Side-chain replacements in a minibinder for Klebsiella McrC

A loop tryptophan, with its broad aromatic ring, is the most distinctive residue of this site on Klebsiella McrC, the specificity protein of a 5-methylcytosine restriction system. A 66-residue minibinder meets the site with two helices. All structures and changes in binding described here are computed, and none is measured.

Target sequence: MVASPEWIVRAQTGRLYCLIEDVKEGNPRFQTRPDLLIERNHQIVMIIDTKWKRIGRHPEDARHGISQADVYQMMAYARIYQCPQVMLLYPHHAGLGTQPLNAGYRILAGKEQLQVASVNLVLDEDKIVEQLINLLSINTQ

Starting binder: RRVRFRLDDWDDDEDAARDVKRIARDAAEEFDAAGDKGGESPEDREILRKIAFVFLYRRLRKENAQ

Backbone model:
Amino acid sequence: MVASPEWIVRAQTGRLYCLIEDVKEGNPRFQTRPDLLIERNHQIVMIIDTKWKRIGRHPEDARHGISQADVYQMMAYARIYQCPQVMLLYPHHAGLGTQPLNAGYRILAGKEQLQVASVNLVLDEDKIVEQLINLLSINTQ
Amino acid sequence: RRVRFRLDDWDDDEDAARDVKRIARDAAEEFDAAGDKGGESPEDREILRKIAFVFLYRRLRKENAQ
Repeated sequence: MVASPEWIVRAQTGRLYCLIEDVKEGNPRFQTRPDLLIERNHQIVMIIDTKWKRIGRHPEDARHGISQADVYQMMAYARIYQCPQVMLLYPHHAGLGTQPLNAGYRILAGKEQLQVASVNLVLDEDKIVEQLINLLSINTQ
Repeated sequence: RRVRFRLDDWDDDEDAARDVKRIARDAAEEFDAAGDKGGESPEDREILRKIAFVFLYRRLRKENAQ
């Protein structure tokens, strides 16, 4: 018998710590709080952090590039949660043209990927959902 | 006009979808109007997270039921 896969999406949870004090019975320190954590069959398959800013297609652009602090945070999430896919998600805007942003990067010194994506919030609900699900399909195959 | 909602109180996913759709449209219009002057306040950072959560939650729950 084959059970159907179970999807779980959680908001502002996970809550693993970055550090633990290097002493006997040390306390954990610097707790994380990912925006969205997606599980399939009891495994974490994606962490998404959402941003509310205008992003361009040139990742290192001084005004519209990806924040280096955000890249570091996503690298930390990938490691702490042992998550193979992490994503920075931005609202789409007309300056990006008609196609949503969807750029993939490999995290060096590991096996994880970082995606930078946009979603077009002016579309009808079904189209927004389709865009979000397509982002998951790329990462879950 | 920032909209607040509590997702843990949501009992009817059609009501949730209607509210989130309205929020998304209003937020997108506000985002376009702000241009480069829009900052990322704590409330602004939550808008896309809440929209993405509700739409993913609704869709994946249906996937689980199939």

Trial 1 makes the replacements A28L and R49A in the starting binder, and predicted affinity stays about the same. Binder Leu28 adds contact with target Val122. Ala49 gives up target Gln12 and Leu36 but keeps the hydrogen bond to Thr50, which uses the binder's backbone. Gain and loss may cancel, and the starting binder stays.

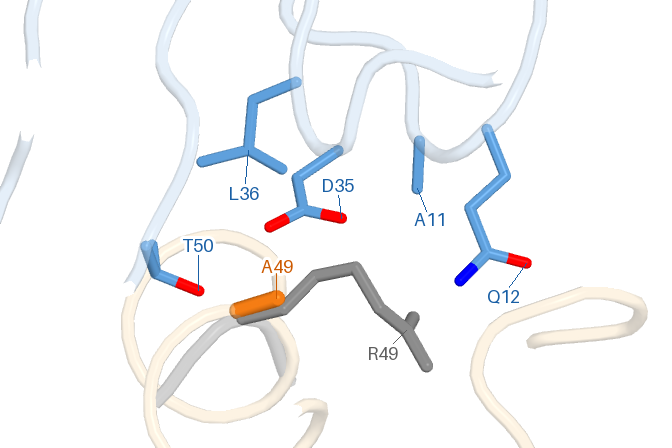
R49A near target Gln12, Asp35 and Thr50, with the old side chain gray, the new one orange and target residues blue. Dashes in these pictures mark polar contacts in a single prediction; some don't hold up in repeat predictions, and the text doesn't count them.

Trial 2 tries A27M and Y57F, and the modelled interaction gets weaker. Both side chains keep their target partners, Trp52 and Val9 respectively, while binder Asp36 loses a salt bridge to target Arg63. The contacts do not show which replacement is responsible, and both are dropped.

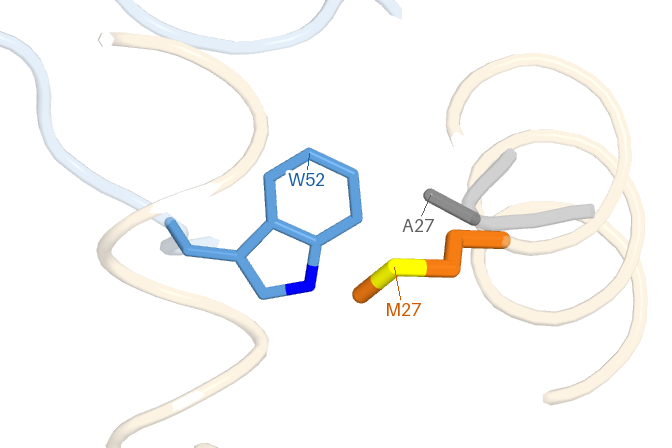
A27M beside target Trp52.

Trial 3 combines L48F, V54L and Y57H, and predicted affinity increases. Binder Phe48 keeps the leucine's contacts with target Thr50, Trp52, Leu89, Tyr90, Pro91 and Leu121, and also reaches Val119. Binder Leu54 makes no lasting contact, and His57 only grazes target Val9, which the tyrosine rested against. Better filling of a largely hydrophobic pocket by the ring is a plausible cause, though it is not isolated. All three are carried forward in the best design so far.

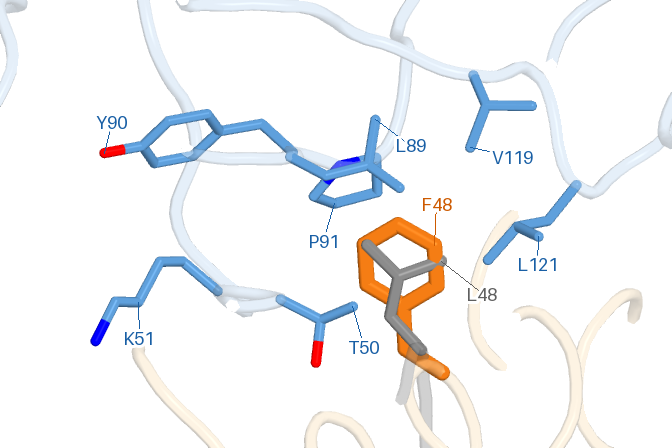
L48F among target Leu89, Tyr90, Pro91, Val119 and Leu121.

Trial 4 adds A28L and L56W, a pair computed to be unfavorable. Binder Trp56 spreads beyond target Leu132 and Leu136 to Val9, Leu36, Ile48 and Leu89, and binder Leu28 adds target Trp52 and Val122. Meanwhile binder Lys21 loses its hydrogen bonds to the backbone of target Leu121 and Leu123. The extra bulk may shift the helices, and neither replacement is kept.

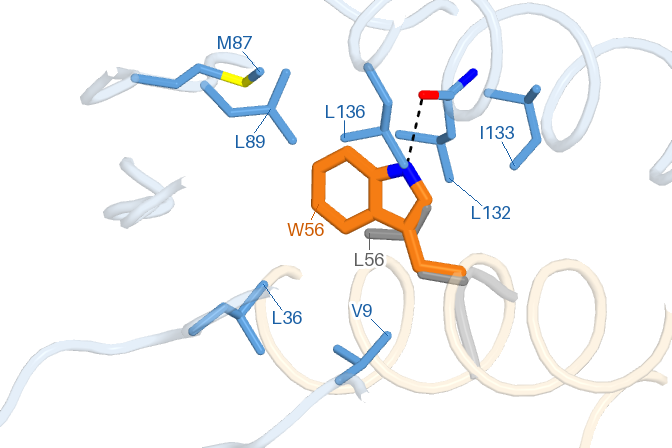
L56W near target Val9, Leu36, Leu89, Leu132 and Leu136.

Trial 5 introduces A17L, R59F and E63L, and the variant is less likely to bind, by the model. On the target, the new Leu17 brushes Glu125, Phe59 gains Leu136, and Leu63 settles against Trp7. Binder Lys21 again loses its hydrogen bonds to the target backbone, which may outweigh the added nonpolar contact. The variant is set aside.

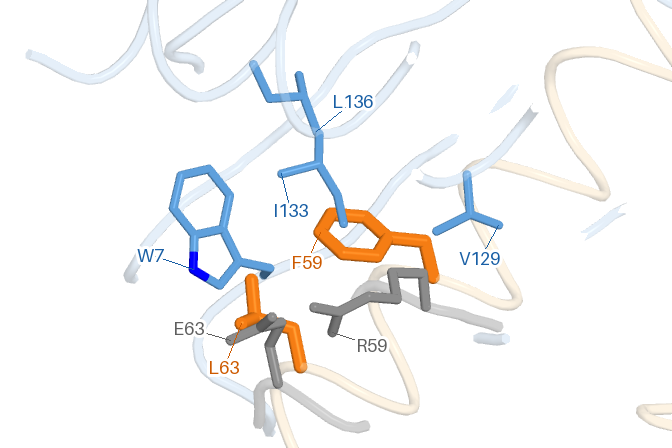
R59F and E63L with target Trp7, Val129, Ile133 and Leu136.

Trial 6 pairs A17L with F55L, and the modelled interaction gets stronger. Binder Leu55 lies against the same target helix residues as the phenylalanine, Glu125, Ile128 and Val129, and binder Leu17 only skims Glu125. The contacts do not explain the gain, although leucine favors helices and might fit this surface more easily than a ring. Both replacements join the best design so far.

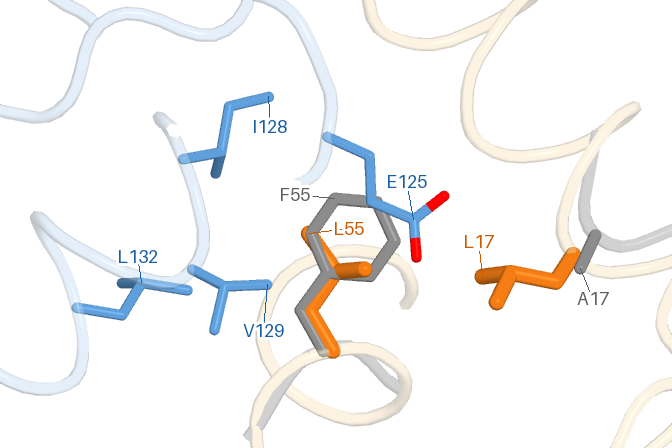
F55L and A17L with target Glu125, Ile128, Val129 and Leu132.

Trial 7 makes A27I, F31N and D32W, and predicted affinity decreases. Binder Phe31 covers target Trp52, Lys53, Arg54, Pro91 and His93, whereas Asn31 holds none of them. Binder Trp32 takes over that patch, but gives up the aspartate's salt bridge to target Arg54 and hydrogen bond to the Ala94 backbone. Binder Ile27 reaches more of the target than alanine does. Relocating the aromatic group apparently fails to repay these losses, and the set is rejected.

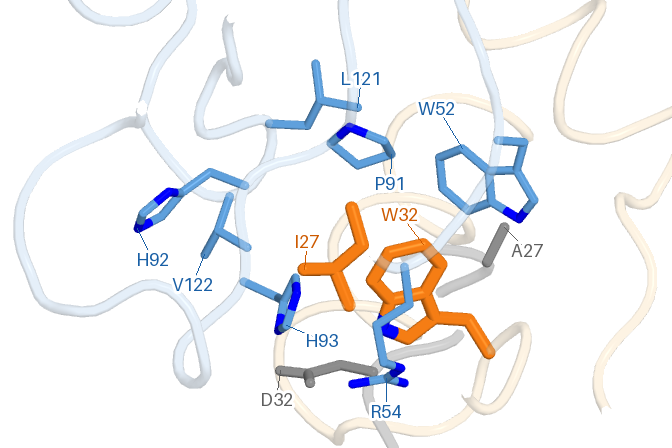
D32W and A27I near target Trp52, Arg54, His93 and Leu121, with the old binder laid onto the new pose.

Trial 8 brings R4N, F53Y and R59F, which together are predicted to be harmless. Binder position 4 stays off the interface, and Tyr53 covers the same target strand residues as phenylalanine: Val9, Arg10, Ala11 and Leu36. Binder Phe59 retains target Val129 and Ile133, suggesting that the arginine serves mainly as nonpolar surface. With no gain, nothing is carried forward.

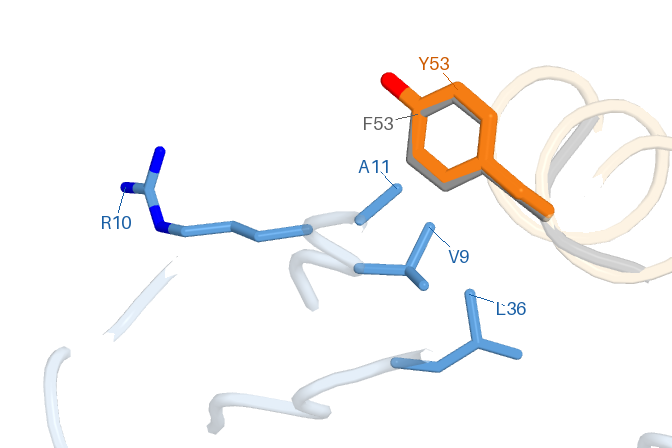
F53Y against target Val9, Arg10, Ala11 and Leu36.

Trial 9 tests A27I and L60I, and the pair is predicted to be harmful. Binder Ile27 still rests on target Trp52, while Ile60 keeps target Trp7 and trades Leu136 for Val9. Isoleucine branches close to the backbone and may suit these helical positions poorly. Both are discarded.

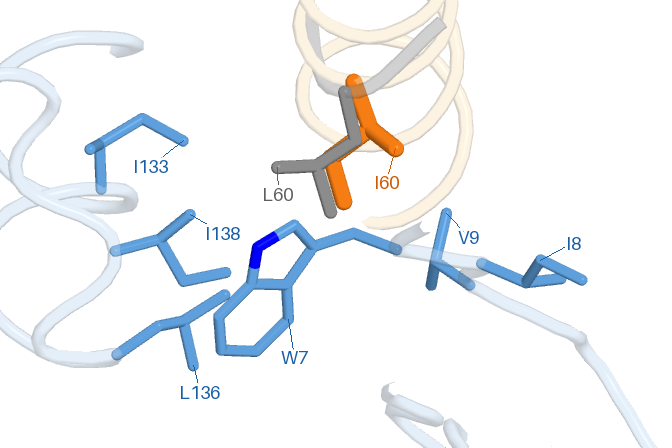
L60I near target Trp7, Val9 and Leu136.

Trial 10 combines R6D, R25K and E63L, leaving the modelled interaction essentially unchanged. Binder positions 6 and 63 have little or no target contact before or after. Lys25 stays against target Val122 without the arginine's hydrogen bond to its backbone, so that bond seems dispensable. The best design so far stands.

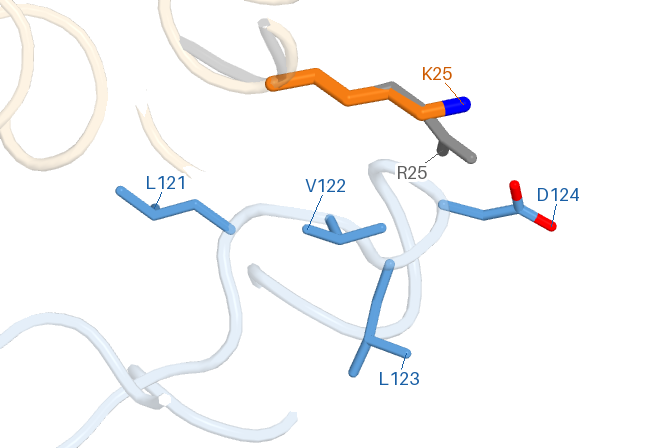
R25K beside target Leu121, Val122, Leu123 and Asp124.

Trial 11 makes D32N, H57N and R58H, and the result is computed to be unfavorable. Binder positions 57 and 58 are marginal to the interface either way. Neutral Asn32 loses the salt bridge to target Arg54 and the hydrogen bond to Ala94, and only brushes that region. The missing charge is the likeliest cause, consistent with trial 7, and the set is dropped.

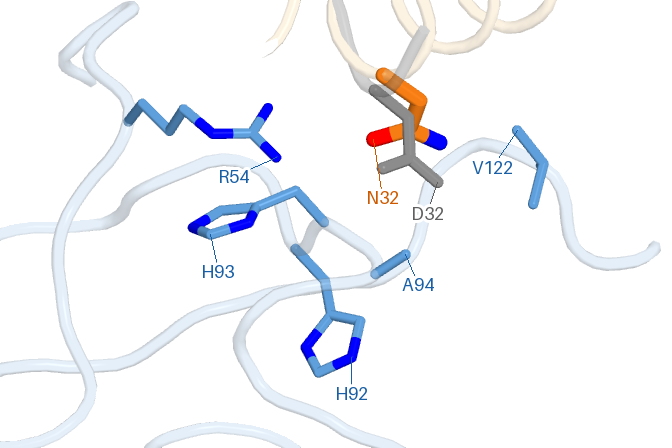
D32N near target Arg54, His93 and Ala94.

Trial 12 tries F31V, D44E and L56K, and predicted affinity decreases sharply. The variant cannot be placed reliably on the target, so only the old contacts offer clues. Valine lacks the ring that binder Phe31 lays on target Trp52, glutamate may misplace the hydrogen bond from binder Asp44 to that tryptophan, and lysine brings a charge toward target Leu132. Any of them could contribute, and none is kept.

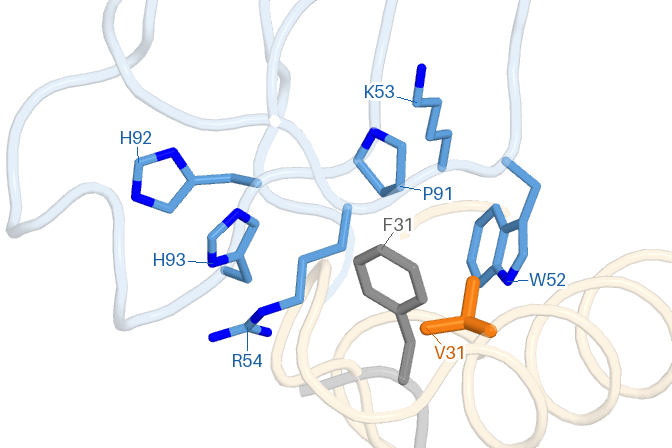
F31V near target Trp52, Arg54, Pro91 and His93, with the variant laid onto the earlier design's pose.

Trial 13 pairs D36Y with R45S, and the modelled interaction gets much weaker. Binder Arg45 forms salt bridges with target Asp35 and Asp49, while Ser45 offers only hydrogen bonds, to target Thr50 and Trp52. Binder Tyr36 touches target Arg54 but cannot pair with its charge as aspartate does. Lost charge pairing probably explains the result, and both are rejected.

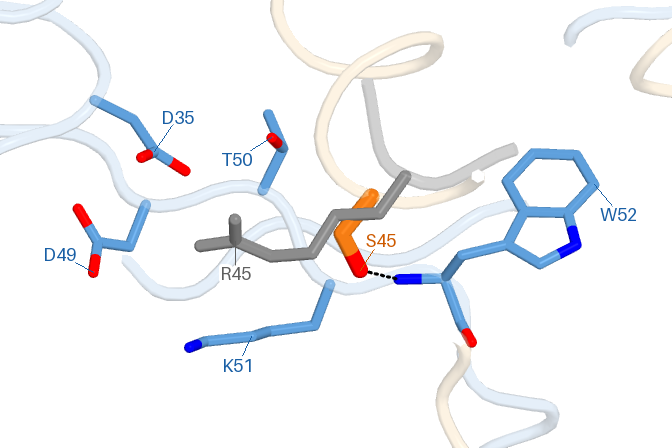
R45S with target Asp35, Asp49, Thr50, Lys51 and Trp52.

Trial 14 introduces D36Y, F48Y and N64I, making the variant far less likely to bind, by the model. No dependable bound arrangement emerges. Binder Tyr48 would presumably bury a hydroxyl in the hydrophobic pocket, Tyr36 removes a charge partner of target Arg54, and the Ile64 side chain cannot hydrogen bond to the backbone of target Trp7. Their shares cannot be separated, and all are dropped.

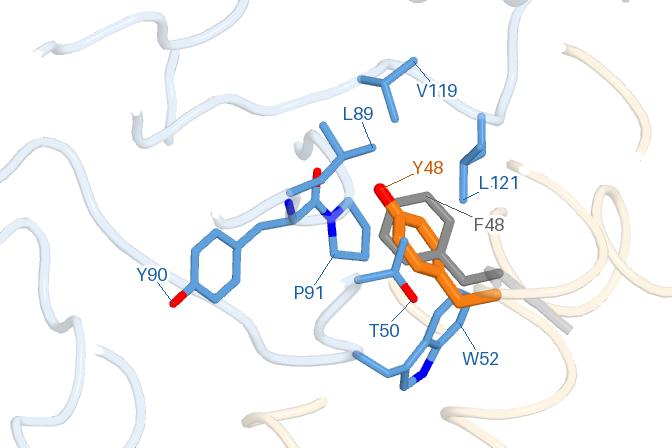
F48Y among target Trp52, Leu89, Pro91, Val119 and Leu121.

Trial 15 tests F53Y and R59F by themselves, and predicted affinity holds about level. Each keeps the target partners of the residue it replaces, though binder Asn64 loses some contact with target Trp7. As in trial 8, both seem tolerated, but they are not adopted.

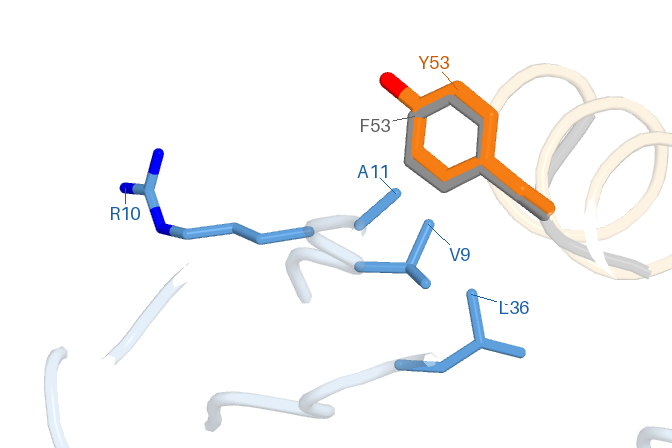
F53Y beside target Val9, Arg10, Ala11 and Leu36.

Trial 16 combines K21T, E40L and R49A, and is computed to be strongly unfavorable. The short binder Thr21 loses the lysine's hydrogen bonds to target Leu121 and Leu123. Binder Leu40 moves onto target Trp52 as binder Asp44 leaves it, and binder Asp36 loses its salt bridge. Ala49 gives up target Gln12, but R49A is tolerated in trial 1, on a different background, so suspicion falls mainly on the other two. None is kept.

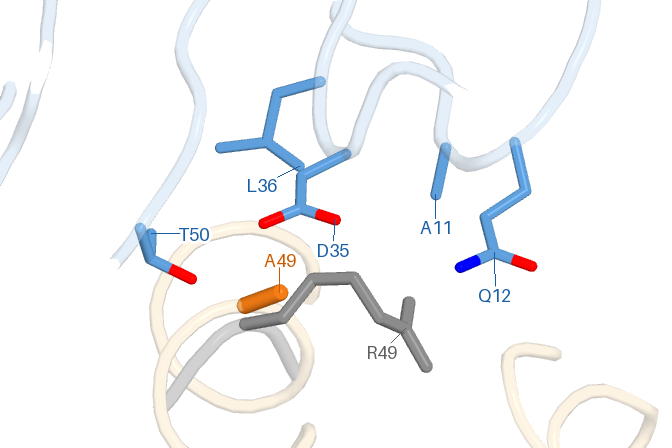
R49A near target Gln12, Asp35, Leu36 and Thr50.

The best design overall comes from trial 6 and carries A17L, L48F, V54L, F55L and Y57H. Its modelled interaction is much stronger than that of the starting binder.

Final binder: RRVRFRLDDWDDDEDALRDVKRIARDAAEEFDAAGDKGGESPEDREIFRKIAFLLLHRRLRKENAQ

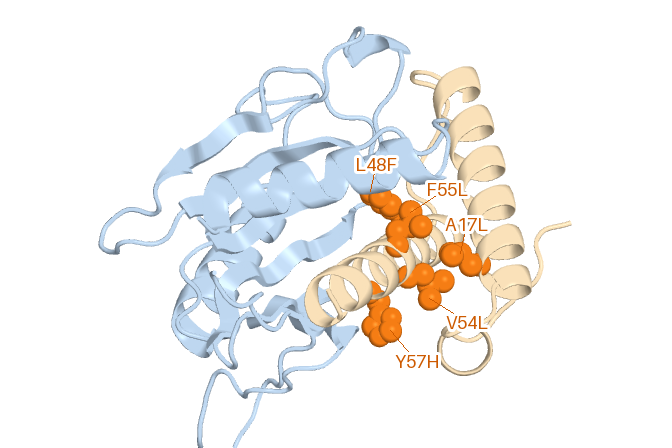
The final complex, with the target pale blue, the binder pale orange and side chains that differ from the start as orange spheres.

The predictions favor a nonpolar center around target Trp52, with binder Phe31 on the loop patch and Phe48 in the pocket reaching Val119. Along the target helix they favor leucines at binder positions 55, 56 and 60. Binder position 53 accepts phenylalanine or tyrosine, and 59 arginine or phenylalanine.

Around that center, they favor matched polar groups: binder Asp32 and Asp36 facing target Arg54, binder Arg45 facing target Asp35 and Asp49, binder Asp44 at target Trp52, and binder Lys21 reaching the target backbone at Leu121 and Leu123. They disfavor removing these groups, enlarging binder Ala27, putting bulk or charge at 56, or adding polarity at 31 or 48. Every trial changes several residues, so each preference for a single position remains an inference.